Student: The target is a DUF4326 domain-containing protein from Actinomycetes, with this sequence: MLTHPTRIQRRRTAGWTAPLDTQGQRPVYVGRPTRWGNPWAVTETSSGHWTITRDWRGGWDAGPVYATTSDEARRSAVGLYREWLTANPDLARRVRDLAGRDLACWCPLPEPGQPDHCHAAVLLDLANTPAPAAG

The starting design is a 73-residue minibinder: NKRKEEVEKFMERIVLLGYEEMRRDGKPFTFMILDEYSRKKFRKYKHLMSDVDEEELDFTLTMAQKKFFDENT

Here is the predicted structure of the unmutated complex.
């Protein structure tokens, strides 16, 4: 049975410690303020919509993106993260340093079989997917 | 209704203007860049919709951006 690197939810509860992987390694924290943190934040508006706002690491002239549900907003923030990461080749190259490691952030874990709307899922995918053939 | 349709058409035009400028600047067609360019056009022309609630305008811009992006990718 292959053990796949997974996304770990950090907890603020007293006594919580990160689970170790099968090699005894702690997960890598990929939230803010690490270099891996998502520049986009998701916030519920008073009208019940959701905004996705780049409020960290630049984004001049970008306005809020809107969504009607929390899931849509989180999915949008992940999509923007993927675009941002791939547009930063120095950072994108270093994603391979995360290969084989569990990744931790504060986001709730998805239900089984559902997509993980956390930027750590982008990092897991990119770090652990074989490079496409040159073409 | 008719006012909602007018705002939607306005935003479709805003997004197209942003897209045309981003093409002229040689930028890749990504949602992040489309948003930056269309938001610039929105700020330039939003005075033409000063009677409409600003949250409604911002929401409608997002919907127009998503529609345009989906139709052209």
């Amino acid at each position: 049975m292959l053990t796949h690197p997974t996304r770990i939810q950090r907890r603020r509860t007293a006594g919580w410690t990160a689970p170790l992987d099968t090699q005894g390694q702690r997960p890598v924290y990929v939230g803010r303020p690490t270099r891996w943190g998502n520049p986009w934040a998701v916030t519920e508006t008073s009208s019940g919509h959701w905004t996705i706002t780049r409020d960290w690491r630049g984004g001049w002239d970008a306005g809020p993106v809107y969504a009607t549900t929390s899931d849509e907003a989180r999915r949008s923030a992940v999509g923007l993260y993927r675009e941002w990461l791939t547009a930063n080749p120095d950072l994108a190259r270093r994603v391979r340093d995360l290969a084989g490691r569990d990744l931790a952030c504060w986001c709730p874990l998805p239900e089984p079989g559902q997509p993980d709307h956390c930027h750590a899922a982008v990092l897991l995918d990119l770090a652990n997917t074989p490079a496409p053939a040159a073409g | 209704n008719k006012r909602k349709e007018e705002v939607e058409k306005f935003m479709e035009r805003i997004v197209l203007l942003g897209y045309e400028e981003m093409r002229r600047d040689g930028k890749p067609f990504t949602f992040m860049i489309l948003d930056e360019y269309s938001r610039k056009k929105f700020r330039k022309y939003k005075h033409l919709m000063s009677d409409v609630d600003e949250e409604e305008l911002d929401f409608t811009l997002t919907m127009a951006q998503k529609k345009f992006f989906d139709e052209n990718t």

All structures and effects on binding here are computed predictions, not laboratory measurements.

The first round is F59N. Binder F59, in the third helix, rests against target H49, Y66 and T68. Does the variant bind less well than the starting design?

Tutor: Yes, it is predicted to bind less well, and it has no reliable placement on the target. Small, polar asparagine probably cannot replace the ring's broad packing surface. F59 stays.

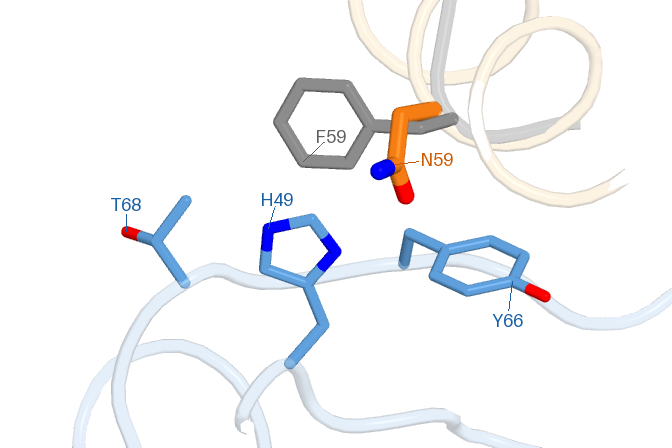
F59N overlaid on the earlier design's pose, with the old side chain gray, the new one orange, and target H49, Y66 and T68 blue. These views use one predicted model apiece and draw its polar contacts as dashes; the text goes by what most predictions agree on, which may be fewer bonds.

Student: How does F59M, replacing the same ring, alter the interaction?

Tutor: The predicted interaction is diminished, again without a dependable bound arrangement. Methionine is hydrophobic but flexible, which suggests that this patch favors a flat aromatic shape. The starting design remains the best so far.

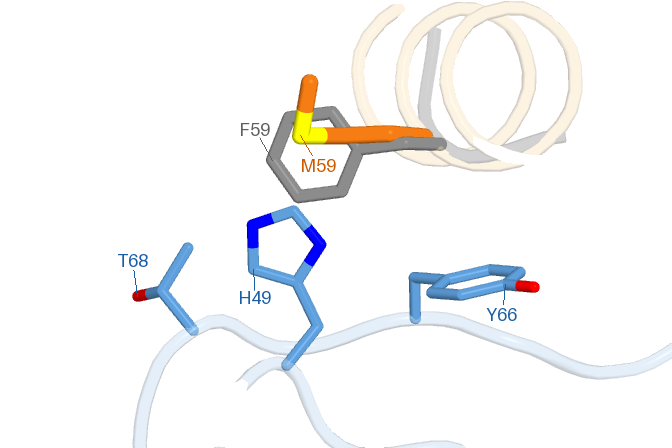
F59M overlaid on the earlier pose, beside target H49, Y66 and T68.

Student: Next door, binder D58 lies against target Y66. Would D58E be expected to raise or lower binding?

Tutor: Raise it, most likely. E58 still meets Y66, while binder T30 loses a hydrogen bond to target E83. Glutamate keeps the charge and reaches farther, so it may fit the tyrosine more comfortably, though the contacts show no clear cause. D58E is carried forward.

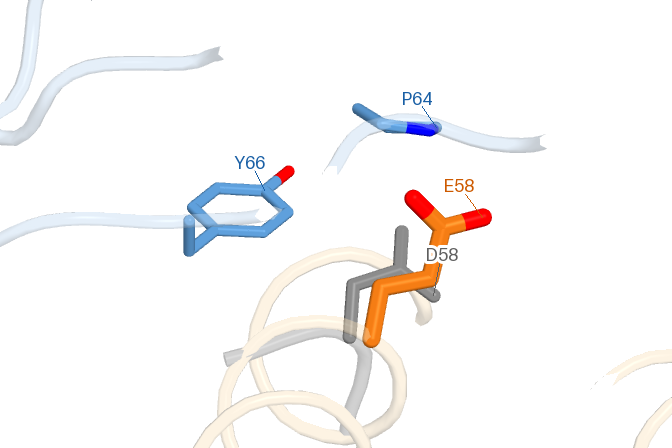
D58E with target P64 and Y66.

Student: Binder E55, also in the third helix, hydrogen-bonds to target S47 and touches Y66. Is the E55I variant a poorer binder than the best design so far?

Tutor: Yes, it is predicted to be poorer, and its position on the target is uncertain. Isoleucine's side chain cannot form hydrogen bonds, so losing the link to S47 is a plausible cost. E55 stays.

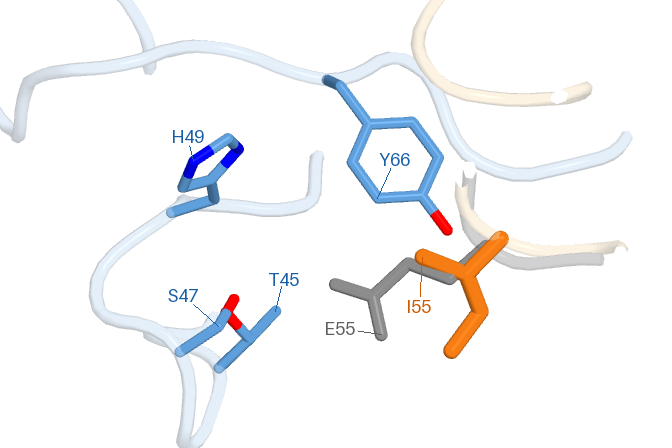
E55I with target T45, S47, H49 and Y66.

Student: In the binder's second helix, R39 lies over target G63 and hydrogen-bonds to the backbone of P64. Does R39M weaken binding?

Tutor: Yes, predicted binding falls sharply, and no trustworthy complex emerges. Methionine retains much of arginine's length but has no hydrogen-bond donor, which may suit this loop's exposed backbone poorly. The substitution is dropped.

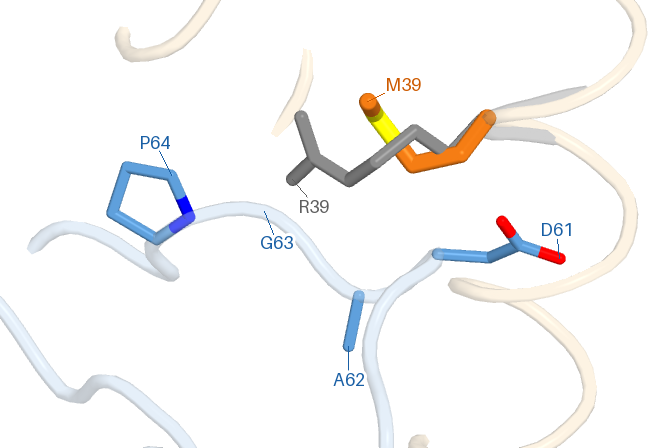
R39M overlaid on the earlier pose, beside target D61, A62, G63 and P64.

Student: R39H replaces that same arginine. Does this variant bind less well than the best design so far?

Tutor: No, it is predicted to bind far better. H39 keeps the contact with G63, though not the bond to P64. Binder E36 gains a salt bridge to target R54 and contact with A62, and binder R43 recovers the salt bridge to target D61 seen at the start. Binder T62 loses touch with target V65. A compact, polar ring may let the second helix settle better against the loop. R39H is kept alongside D58E.

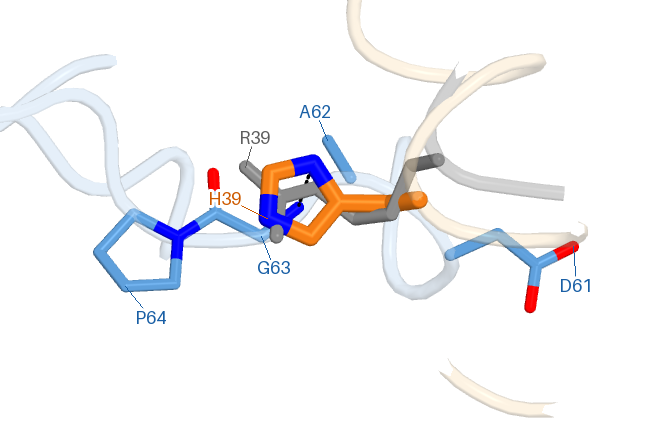
R39H with target D61, A62, G63 and P64.

Student: Binder M32, in the second helix, nestles among target W40, L80, E83 and W84, and its backbone hydrogen-bonds to E83. How does M32L alter the interaction?

Tutor: The modelled interaction is greatly diminished. L32 keeps those partners, but the salt bridges from binder E36 and R43 disappear, as does a hydrogen bond that binder E58 now makes to target Y66. New hydrogen bonds join binder T30 to target E83 and binder E55 to target T45. Branched leucine perhaps fits the pocket differently from flexible methionine, shifting the whole interface. M32 stays.

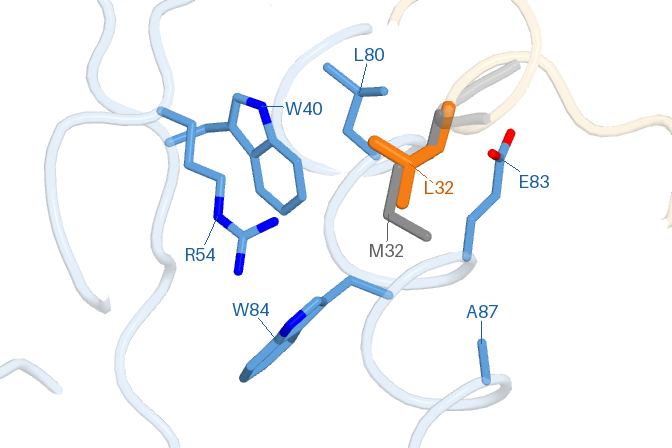
M32L with target W40, R54, L80, E83, W84 and A87.

Student: Binder K66, in the third helix, forms a salt bridge with target E72 and a hydrogen bond to the backbone of target Y66. Would K66I be expected to raise or lower binding?

Tutor: Lower it, most likely, and by a lot. The variant cannot be placed reliably. Both interactions depend on lysine's charged amino group, so its removal probably explains the drop. K66 is retained.

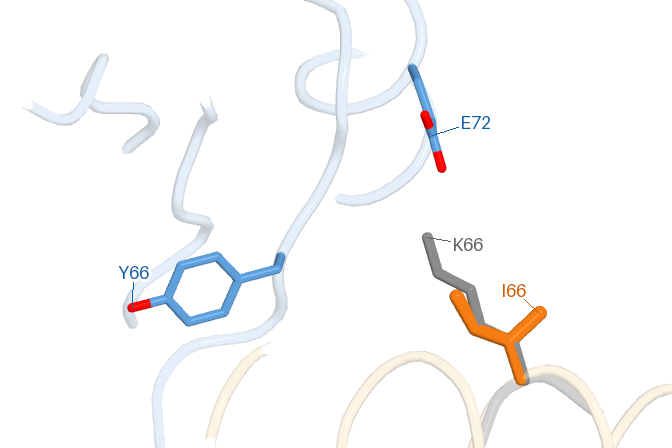
K66I overlaid on the earlier pose, beside target Y66 and E72.

Student: One helical turn back, binder T62 touches target Y66 and hydrogen-bonds to its backbone. Is the T62V variant a poorer binder?

Tutor: Yes, far poorer in the prediction, with no convincing bound arrangement. Valine has nearly threonine's shape, with a methyl in place of the hydroxyl. That points to the hydrogen bond as the important feature, since a covered backbone group without a partner is costly. T62 stays.

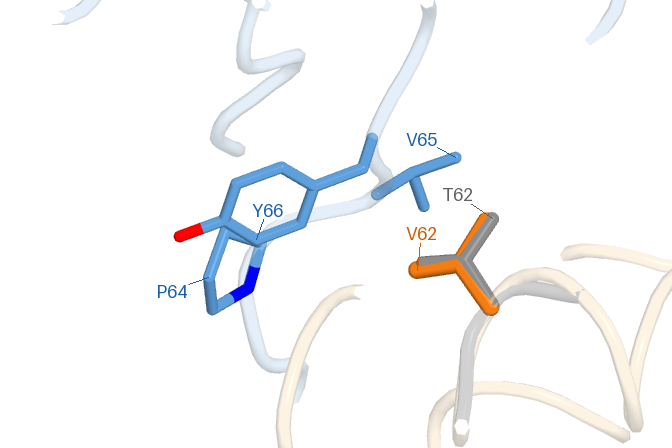
T62V overlaid on the earlier pose, beside target P64, V65 and Y66.

Student: This round returns to the ring against target H49, Y66 and T68, now with D58E and R39H in place. Does F59N weaken binding?

Tutor: Yes, it is predicted to weaken it greatly, and the placement is again uncertain. The gains elsewhere apparently cannot make up for the missing ring, so F59 remains.

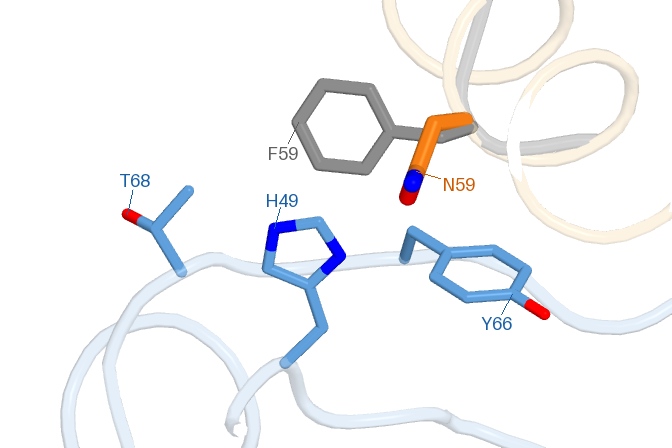
F59N overlaid on the pose of the design carrying D58E and R39H, beside target H49, Y66 and T68.

Student: Binder F31, at the start of the second helix, leans on target V65, and its backbone hydrogen-bonds to target E83. Does the F31V variant bind less well than the best design so far?

Tutor: Yes, it is expected to bind much less well, and no dependable complex is found. Valine could still make the backbone bond, but it may be too short to reach V65, and it is less comfortable in helices. F31 stays.

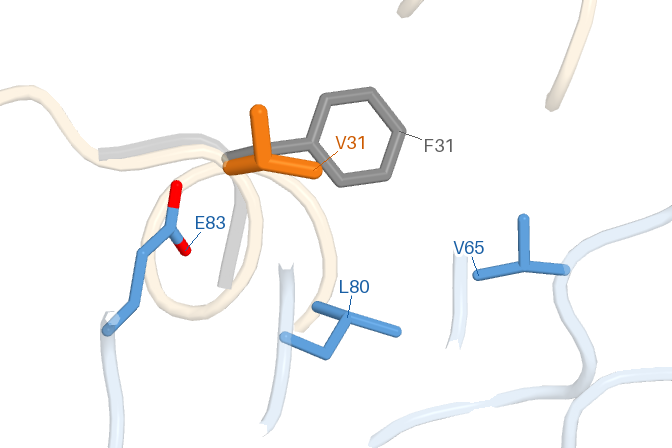
F31V overlaid on the earlier pose, beside target V65, L80 and E83.

Student: Farther along that helix, binder R43 lies against target D61, forming a salt bridge and a hydrogen bond to its backbone. How does R43H alter the interaction?

Tutor: The predicted interaction is much diminished. H43 makes no lasting contact with the target. Binder E36 also loses touch with target A62, and binder E58 loses its hydrogen bond to target Y66. Histidine is shorter and mostly uncharged, so it probably cannot hold D61. R43 is retained.

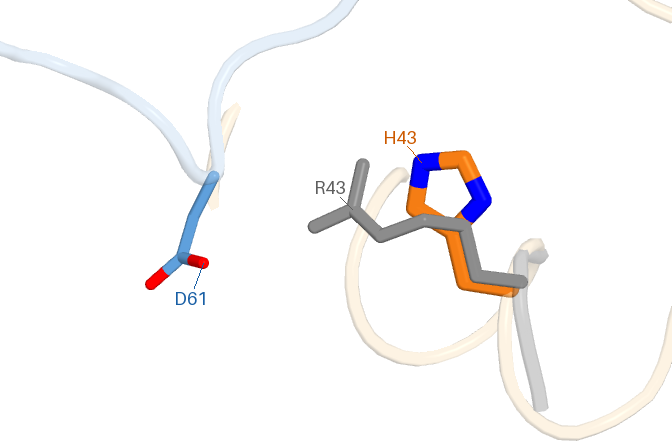
R43H with target D61.

Student: Binder E58 now sits against target P64 and Y66 and hydrogen-bonds to that tyrosine. Would E58I be expected to raise or lower binding?

Tutor: Lower it, most likely. I58 still touches both residues but lacks the hydrogen bond. Binder F59 comes away from target H49 and T68, and binder K66 loses its bond to the target backbone. Glutamate's polar tip may help position the third helix. E58 stays.

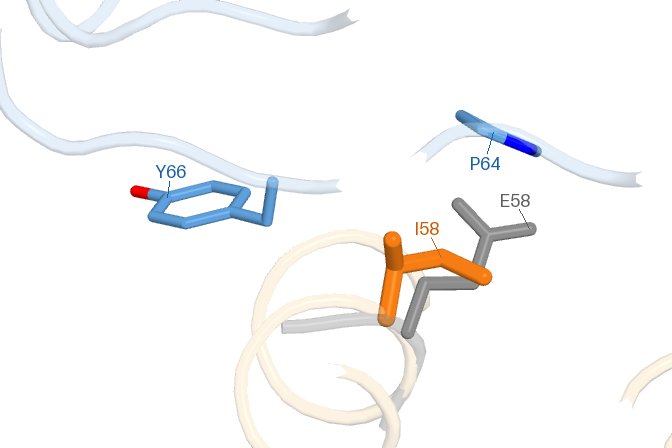
E58I with target P64 and Y66.

Student: F59Y adds a hydroxyl to the ring that meets target H49, Y66 and T68. Is this variant a poorer binder than the best design so far?

Tutor: Yes, it is modelled as poorer. Y59 keeps the same neighbors, but binder E58 loses its hydrogen bond to target Y66. The hydroxyl might disturb the local fit, although the contacts do not settle the cause. F59 remains.

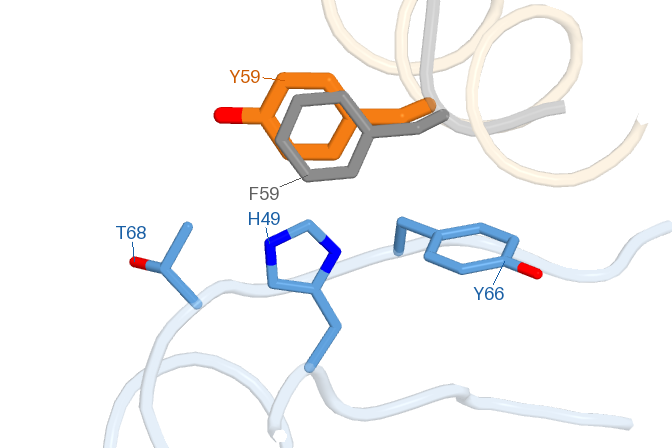
F59Y with target H49, Y66 and T68.

Student: Back at the binder arginine that pairs with target D61, does R43L weaken binding?

Tutor: Yes, computed binding drops steeply. L43 only grazes D61. Binder H39 gains contact with target A62, and binder T62 with target V65, but these apparently cannot compensate. As with R43H, lost charge and reach are the likely cause. R43 stays.

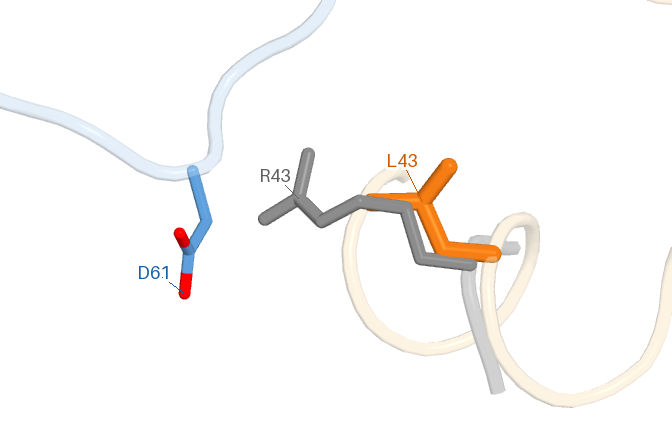
R43L with target D61.

Student: Binder D35, in the second helix, only brushes target A62, G63 and V65. Does the D35N variant bind less well than the best design so far?

Tutor: No, it is predicted to bind better. N35 forms a hydrogen bond to the backbone of G63. Asparagine is about the size of aspartate, but its neutral amide can donate a hydrogen bond, which probably suits a backbone carbonyl better than a negative charge does. D35N is kept.

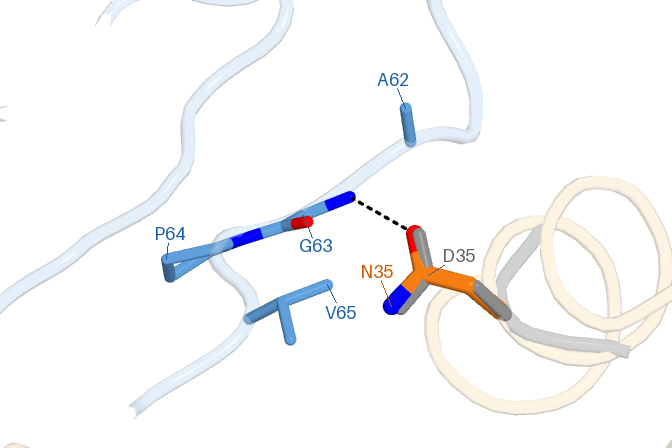
D35N with target A62, G63, P64 and V65.

Student: Which design comes out best overall?

Tutor: The one combining D35N, R39H and D58E. It is predicted to bind far better than the starting design, with a confidently modelled interface. Its sequence is: NKRKEEVEKFMERIVLLGYEEMRRDGKPFTFMILNEYSHKKFRKYKHLMSDVDEEELEFTLTMAQKKFFDENT

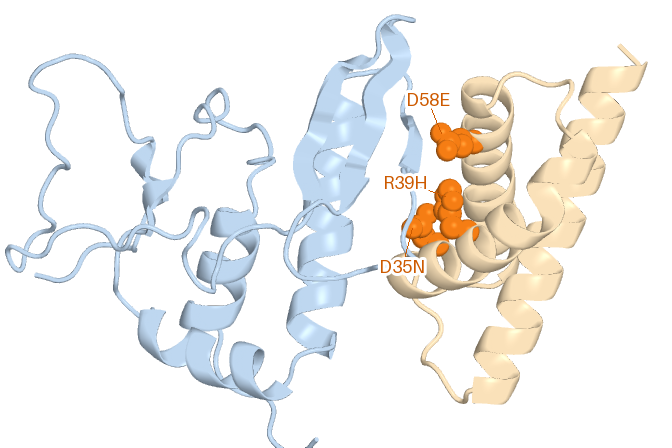
The whole final complex, with the target pale blue, the binder pale orange, and the side chains changed by D35N, R39H and D58E as orange spheres.

Student: What does this target want from a binder?

Tutor: The predictions favor two helices engaging the target's stretch from D61 to T68, with hydrophobic anchors and well-placed polar groups.

On the binder's second helix, they favor a large ring at F31 against target V65, and flexible M32 among target W40, L80 and W84. The target's loop takes polar partners: neutral N35 bonds to the G63 backbone, compact H39 covers G63 and, in the final design, bonds to the P64 backbone, and long, positive R43 holds D61. Binder E36 also pairs with target R54, though no substitution tests it.

On the binder's third helix, they favor residues that surround target Y66: glutamates at 55 and 58, phenylalanine at 59, threonine's hydroxyl at 62, and lysine at 66, which also pairs with target E72.

They disfavor replacing these hydrogen-bonding or charged side chains with hydrophobic ones, shortening binder R43, or giving up the rings at 31 and 59. Even M32L, F59Y and T62V lower predicted binding, so a similar side chain should not be assumed to be an equivalent one.